# Minibinder variants against a Bacillota phage protein

The target is a phage protein from Bacillota.

Target sequence: MLIELYEESEVVRLEREAREEEARKKAEDERRKEERRKRYNKEVERTIALENAALDYDTACRIRAYVKAVAASCGHDGLDEETAAWVDWATKKADWFDPTVARDDELFGEREHDKSSSEKVLKKIGQCW

Starting binder sequence: GPSPAERLRRAEEREVAEAIQQEALRSIRTLYKRRREIKDDDDEAERERASIDAQIAEADARHRDARNVLFELDALDASD

Backbone model:
């Protein structure tokens, strides 16, 4: 009688301990998956921000190349006043696009270079259909 | 065509002008960063922003002058 009660109590204890161990292992596995997911998502965000900034830099380089071509089309006579003012204006726009310079624009303010191209599309104010 | 000495002189002048451009851009970046850090709207803050704007204008002038040198070098190379 006492031996049977002892054996039943021991089985219950061993079963409880097995369930507790399985739950600890499952919880540990879930934490590891969550930590990896968070690391992965953070790396995605960093990589997208880099790509967005690189696209802004590419735009700045394209503007500078165009400005150079315009200046070359004027030959060695130099730039007239109107063209020189345009060159200065366009160069400042390139500096605004360029995340390594990050010039503020008098009208547009600070450009958020890490944001996607769709978030940074320039639109006219007050345009109606 | 240009002599070897003229080619060397143009290459050296181009290198100097490009260095001036890069220094001017670094200065402009630093100056705009400082300008953005000024959050107040009082008279002292406005004077500090105006001082920074004057320094930006000076860096812009150096950048513009260097850019014009590079345009002239490009024109000389195209004519030779």
């Amino acid at each position: 009688m006492l031996i049977e009660l002892y054996e039943e109590s021991e089985v219950v204890r061993l079963e409880r301990e097995a369930r507790e161990e399985e739950a600890r292992k499952k919880a540990e596995d879930e934490r590891r998956k969550e930590e990896r997911r968070k690391r992965y998502n953070k790396e995605v965000e960093r990589t997208i921000a880099l790509e967005n900034a690189a696209l802004d830099y590419d735009t700045a380089c394209r503007i500078r190349a165009y400005v150079k071509a315009v200046a070359a089309s004027c030959g060695h006579d130099g730039l007239d006043e109107e063209t020189a003012a345009w060159v200065d204006w366009a160069t400042k726009k390139a500096d605004w696009f360029d995340p390594t310079v990050a010039r503020d624009d008098e009208l547009f303010g600070e450009r958020e270079h890490d944001k996607s191209s769709s978030e940074k599309v320039l639109k006219k104010i007050g345009q109606c259909w | 065509g240009p002599s070897p000495a003229e080619r060397l002189r143009r290459a050296e002048e181009r290198e100097v002008a490009e260095a001036i451009q890069q220094e001017a851009l670094r200065s402009i970046r630093t100056l705009y960063k400082r300008r953005r850090e000024i959050k107040d709207d009082d008279d002292e803050a406005e004077r500090e922003r105006a001082s920074i704007d004057a320094q930006i204008a000076e860096a812009d002038a150096r950048h513009r002058d260097a850019r014009n040198v590079l345009f002239e070098l490009d024109a000389l190379d195209a004519s030779d």

All structures and binding outcomes here are computed, not measured.

## Contacts across both binder helices

The first variant combines R29W, Y32G, I56F and D74E. In the starting binder, Arg29 hydrogen-bonds to the backbone of target Thr100 and lies against Val101. Tyr32 rests on target Arg103 and Asp104, Ile56 grazes Arg103, and Asp74 forms a salt bridge with target Lys68. Predicted engagement is greatly reduced relative to the parent, the best design so far. No reliable binding pose emerges. Glycine removes a packing surface and tends to destabilize helices, but its share of the loss is unknown.

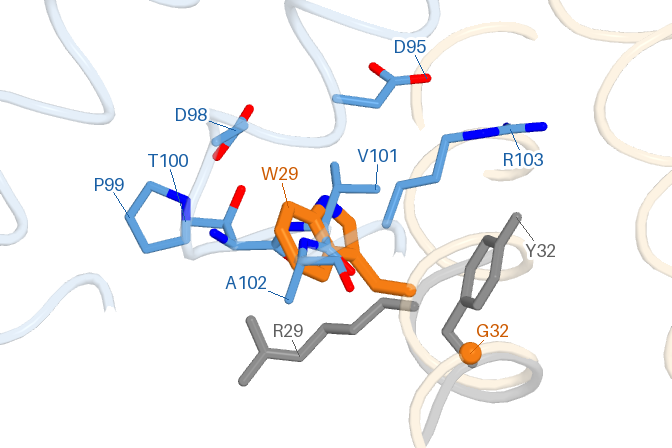
R29W and Y32G overlaid on the parent's pose near target Thr100 to Arg103, with old side chains gray, new ones orange and target residues blue. The close-ups each come from a single predicted structure, whose polar contacts are dashed; the discussion ignores those that don't recur across predictions.

Next come R36Q, R64N, R67K and F71Y. Binder Arg36 pairs with target Asp104 and Glu110 and hydrogen-bonds to the Ala102 backbone. Arg64 and Arg67 both pair with target Asp88, while Phe71 covers target Ala71 and Val87. The set seems highly unfavorable to predicted binding, and the model cannot place it confidently. Removing two positive charges that face acidic residues may contribute.

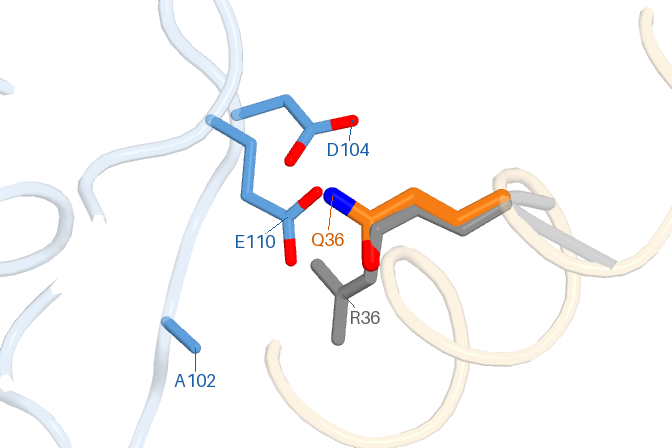
R36Q overlaid on the parent's pose beside target Ala102, Asp104 and Glu110.

Y32K, R36Y, D60Y and R67Q replace the binder's ring on target Arg103, its arginines facing Asp104, Glu110 and Asp88, and Asp60, which pairs with Arg103. With these introduced, predicted affinity falls sharply. The pose is uncertain, plausibly because three charged partners become neutral at once.

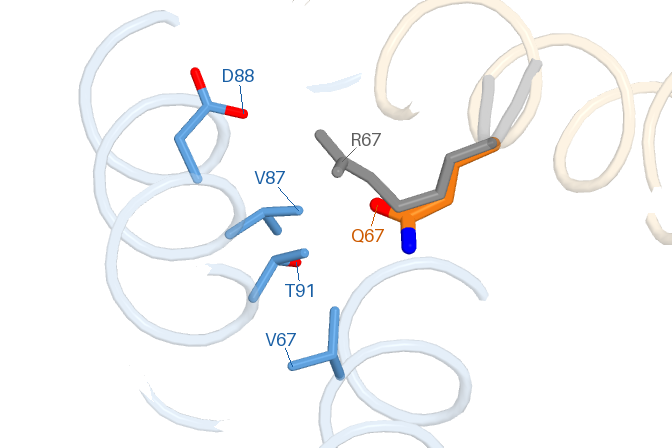
R67Q overlaid on the parent's pose near target Val87, Asp88 and Thr91.

## In and around the helical contact patch

D53E lengthens an acidic side chain on the binder's second helix that has no consistent target contact. The variant is predicted to stick about as well as the parent, which is retained. Glu53 also makes no lasting contact, and the charge is unchanged.

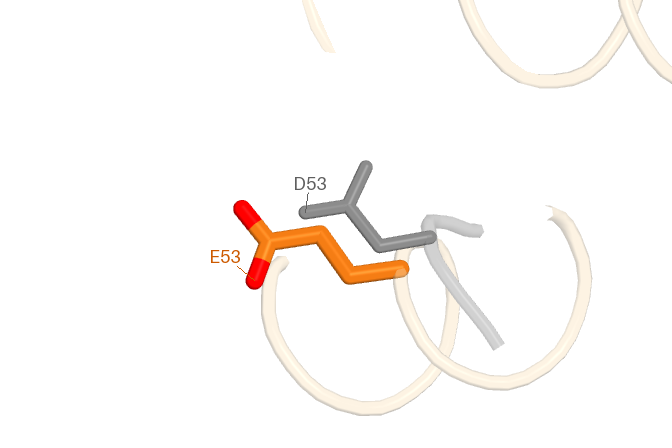
D53E, with no target residue near enough to draw.

F71M replaces the binder ring lying on Ala71 and Val87, which belong to target helices. With methionine in place, the binder is predicted to underperform the parent by a wide margin. No dependable pose remains. Methionine is also hydrophobic, so this patch probably needs the broad, rigid shape of the ring as well.

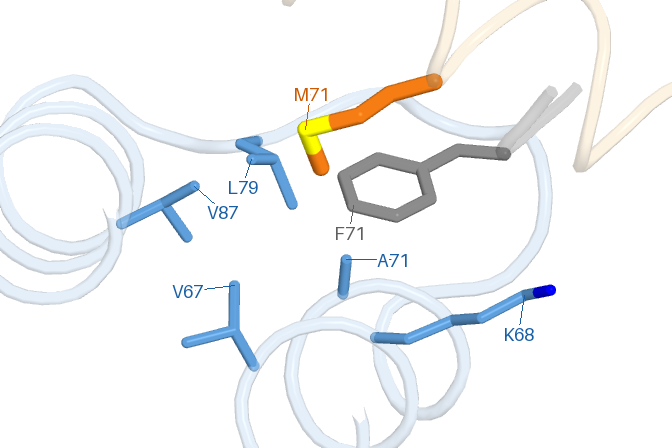
F71M among target Val67, Lys68, Ala71, Leu79 and Val87.

I20T puts a small polar residue on the binder's first helix, where Ile20 has no persistent target contact. Computed engagement is comparable to the parent's, and the replacement is not kept. Thr20 likewise stays out of the interface, which likely explains the tolerance.

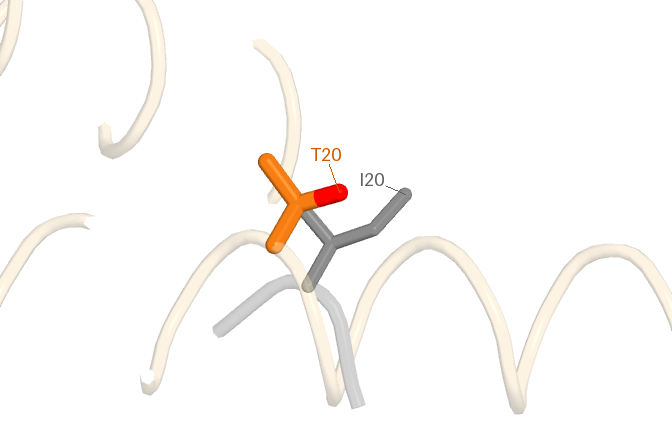
I20T, with no target residue within drawing range.

D74E, now alone, extends the binder side chain that pairs with target Lys68. It seems unfavorable to predicted binding. The complex is no longer modelled with confidence. Since the charge is conserved, the extra length or flexibility may be responsible.

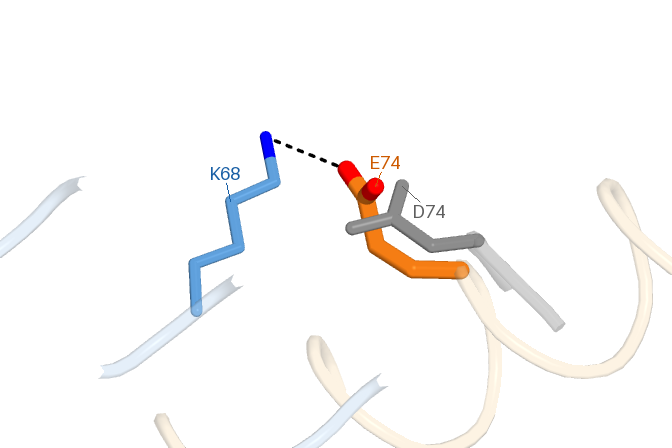
D74E beside target Lys68.

## The loop-facing side and its neighbors

R36L puts a hydrophobic residue where the binder's arginine reaches Ala102, Asp104 and Glu110 in the target's loop. Predicted affinity drops steeply. There is no convincing pose. Leucine can supply neither the salt bridges nor the hydrogen bond, suggesting that this site depends on arginine's charge and reach.

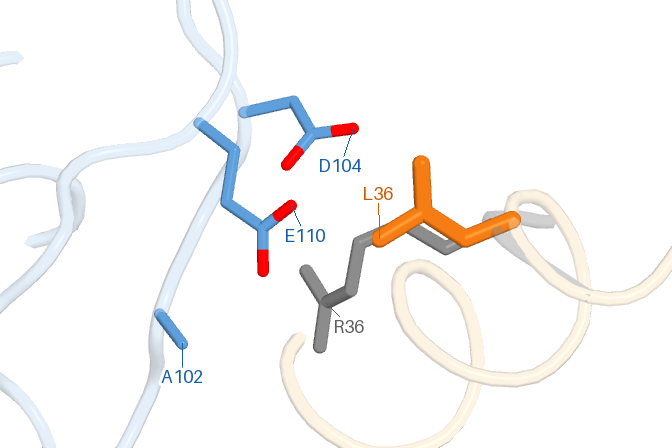
R36L overlaid on the parent's pose near target Ala102, Asp104 and Glu110.

Another variant joins L25M, I28V, R36Q and A75L. Binder Leu25 sits against target Val101, Ile28 brushes Val101 and Arg103, Arg36 holds the acidic pair, and Ala75 skims target His76. This binder is expected to stick far worse than the parent. Its placement is unresolved. Losing Arg36 could suffice, given R36L, though the other replacements may contribute.

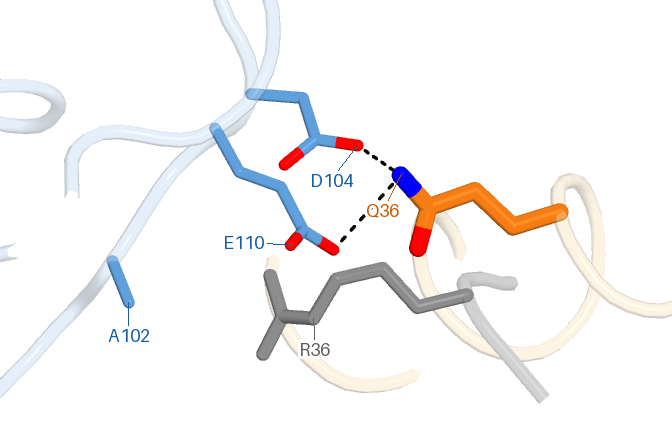
R36Q with target Ala102, Asp104 and Glu110.

L25I, D60Q, R64A and F71D alter the binder's contacts with target Val101, Arg103, Asp88 and the Ala71/Val87 patch, respectively. In the model, the variant falls far short of the parent and lacks a trustworthy pose. Two salt bridges lose a partner, and aspartate probably suits a nonpolar patch poorly, but these effects cannot be separated.

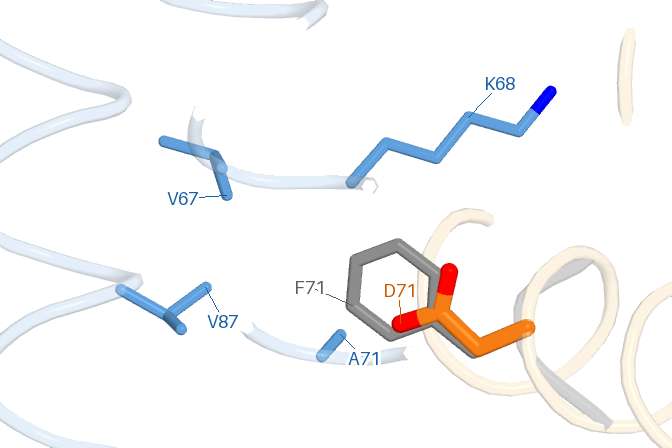
F71D overlaid on the parent's pose near target Val67, Lys68, Ala71 and Val87.

Y32Q, R36E, R64Q and D74Y change the binder's ring on target Arg103 and its charged partners for Asp104, Glu110, Asp88 and Lys68. Predicted engagement is much reduced, with no well-defined complex. Repulsion between Glu36 and the target's two acidic loop residues is one likely factor.

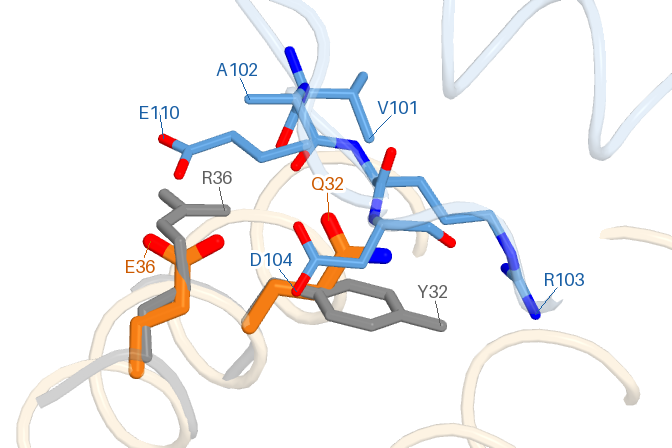
R36E and Y32Q overlaid on the parent's pose near target Arg103, Asp104 and Glu110.

R29E reverses the charge of the binder residue that touches target Thr100 and Val101. The replacement appears unfavorable to predicted binding and leaves the pose in doubt. Glutamate cannot donate arginine's hydrogen bond to the Thr100 backbone, and its shorter chain may cover Val101 less well.

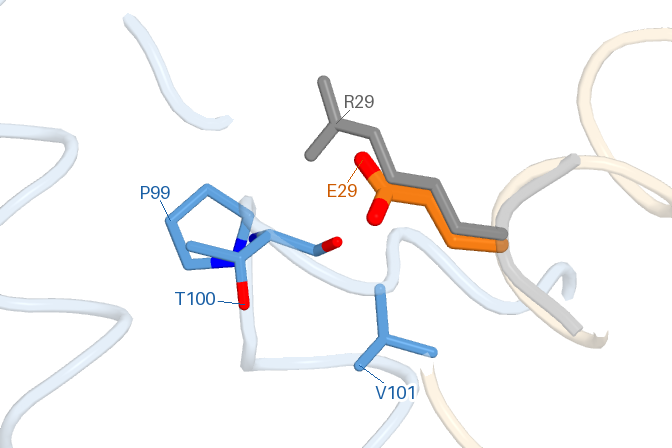
R29E overlaid on the parent's pose beside target Pro99, Thr100 and Val101.

Y32F removes the hydroxyl from the binder ring resting on target Arg103 and Asp104. With it introduced, predicted affinity rises greatly, and this variant becomes the parent. Phe32 touches the same two residues, so the contacts do not explain the gain. Perhaps the ring supplies the useful packing, while the hydroxyl loses access to water without gaining a partner.

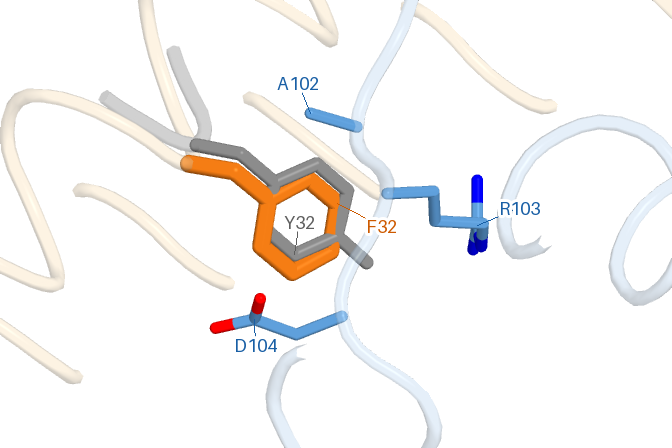
Y32F beside target Ala102, Arg103 and Asp104.

## The rim and adjoining positions

Q22R, A45S, Q55E and H63E are added to the Phe32 parent. Of the original binder residues, only His63 lightly touches the target, at Thr91 and Asp95. The variant is predicted to stick better than the parent, and all four replacements carry forward. Glu63 grazes only Thr91, the other three still make no regular contact, and binder Arg67 now also leans on Thr91. That added packing may help, but no single replacement can be credited.

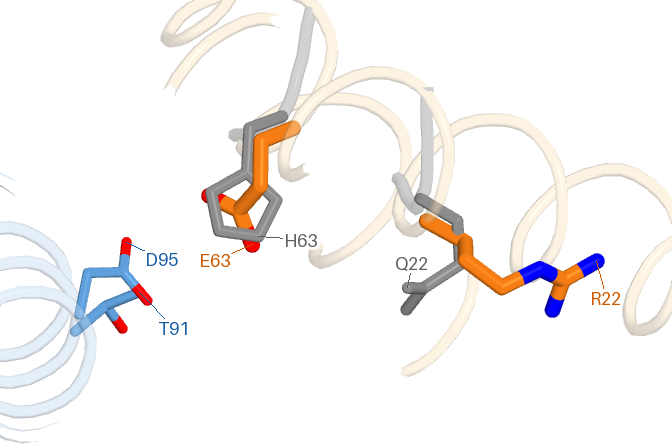
H63E and Q22R, with target Thr91 and Asp95.

F32S, D60E, E63K and R67A follow. In the parent, Phe32 lies on target Arg103 and Asp104, Asp60 pairs with Arg103, Glu63 skims Thr91, and Arg67 contacts Val87, Asp88 and Thr91. The variant is predicted to trail the parent by a long way. No credible pose is found, possibly because serine and alanine strip packing from both binder helices.

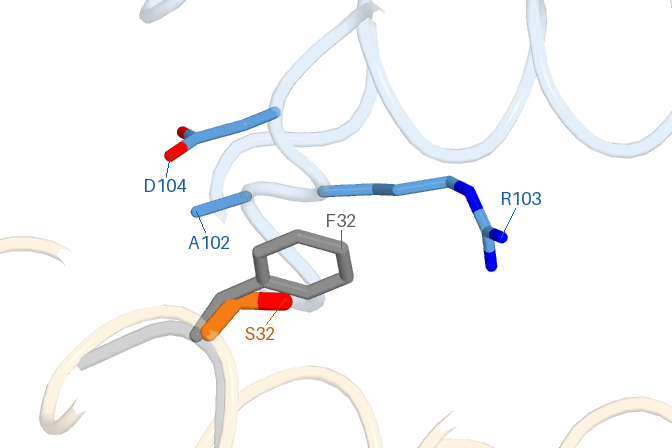
F32S overlaid on the parent's pose near target Ala102, Arg103 and Asp104.

L8E places a charge early in the binder's first helix, where Leu8 has no sustained target contact. Modelled engagement is essentially unchanged, and the parent stays. Glu8 makes no stable contact either, so this position probably matters little to recognition.

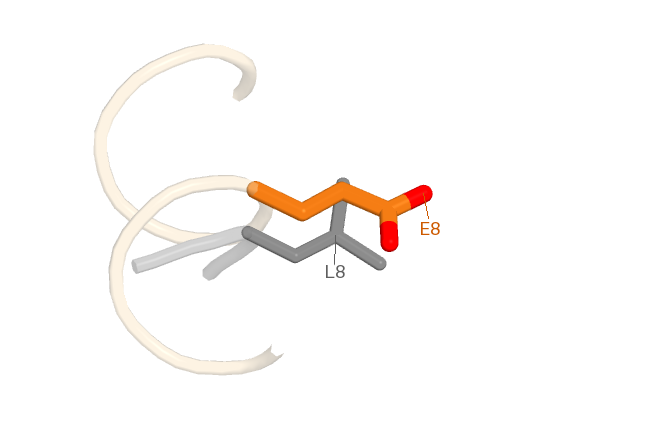
L8E, with no target residue close enough to show.

## The complete interface

The best design carries Q22R, Y32F, A45S, Q55E and H63E. It is predicted to bind far better than the starting binder, with a confidently modelled interface.

Final binder sequence: GPSPAERLRRAEEREVAEAIQREALRSIRTLFKRRREIKDDDDESERERASIDAEIAEADARERDARNVLFELDALDASD

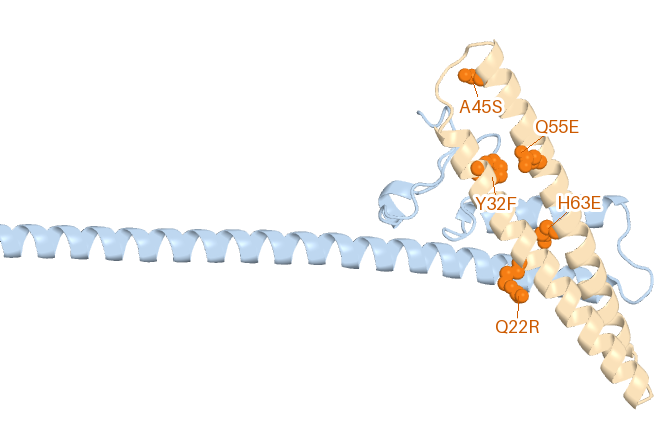
The whole final complex, with the target pale blue, the binder pale orange and side chains that differ from the start as orange spheres.

Against the target's loop, the predictions favor arginine at binder position 36 to engage Ala102, Asp104 and Glu110, and phenylalanine over tyrosine at 32 to cover Arg103 and Asp104. Binder Leu25 and Arg29 lie against target Val101, and Asp60 pairs with Arg103.

Against the target's helices, they favor phenylalanine at binder position 71, which finally contacts Lys68, Ala71 and Val87 along with nearby Leu79. Binder Arg67 adds a salt bridge to Asp88 and packing on Val87 and Thr91. Support for Leu25, Asp60 and Arg67 is less direct, since they are replaced only in combinations.

The predictions argue against leucine at binder position 36, methionine at 71, and glutamate at 29 or 74, although the salt bridge from Asp74 is not among the final contacts. Positions 8, 20 and 53 tolerate the replacements tried without predicted gain. Overall, the models favor keeping both phenyl rings and the charged partners for the target's Asp88, Arg103, Asp104 and Glu110.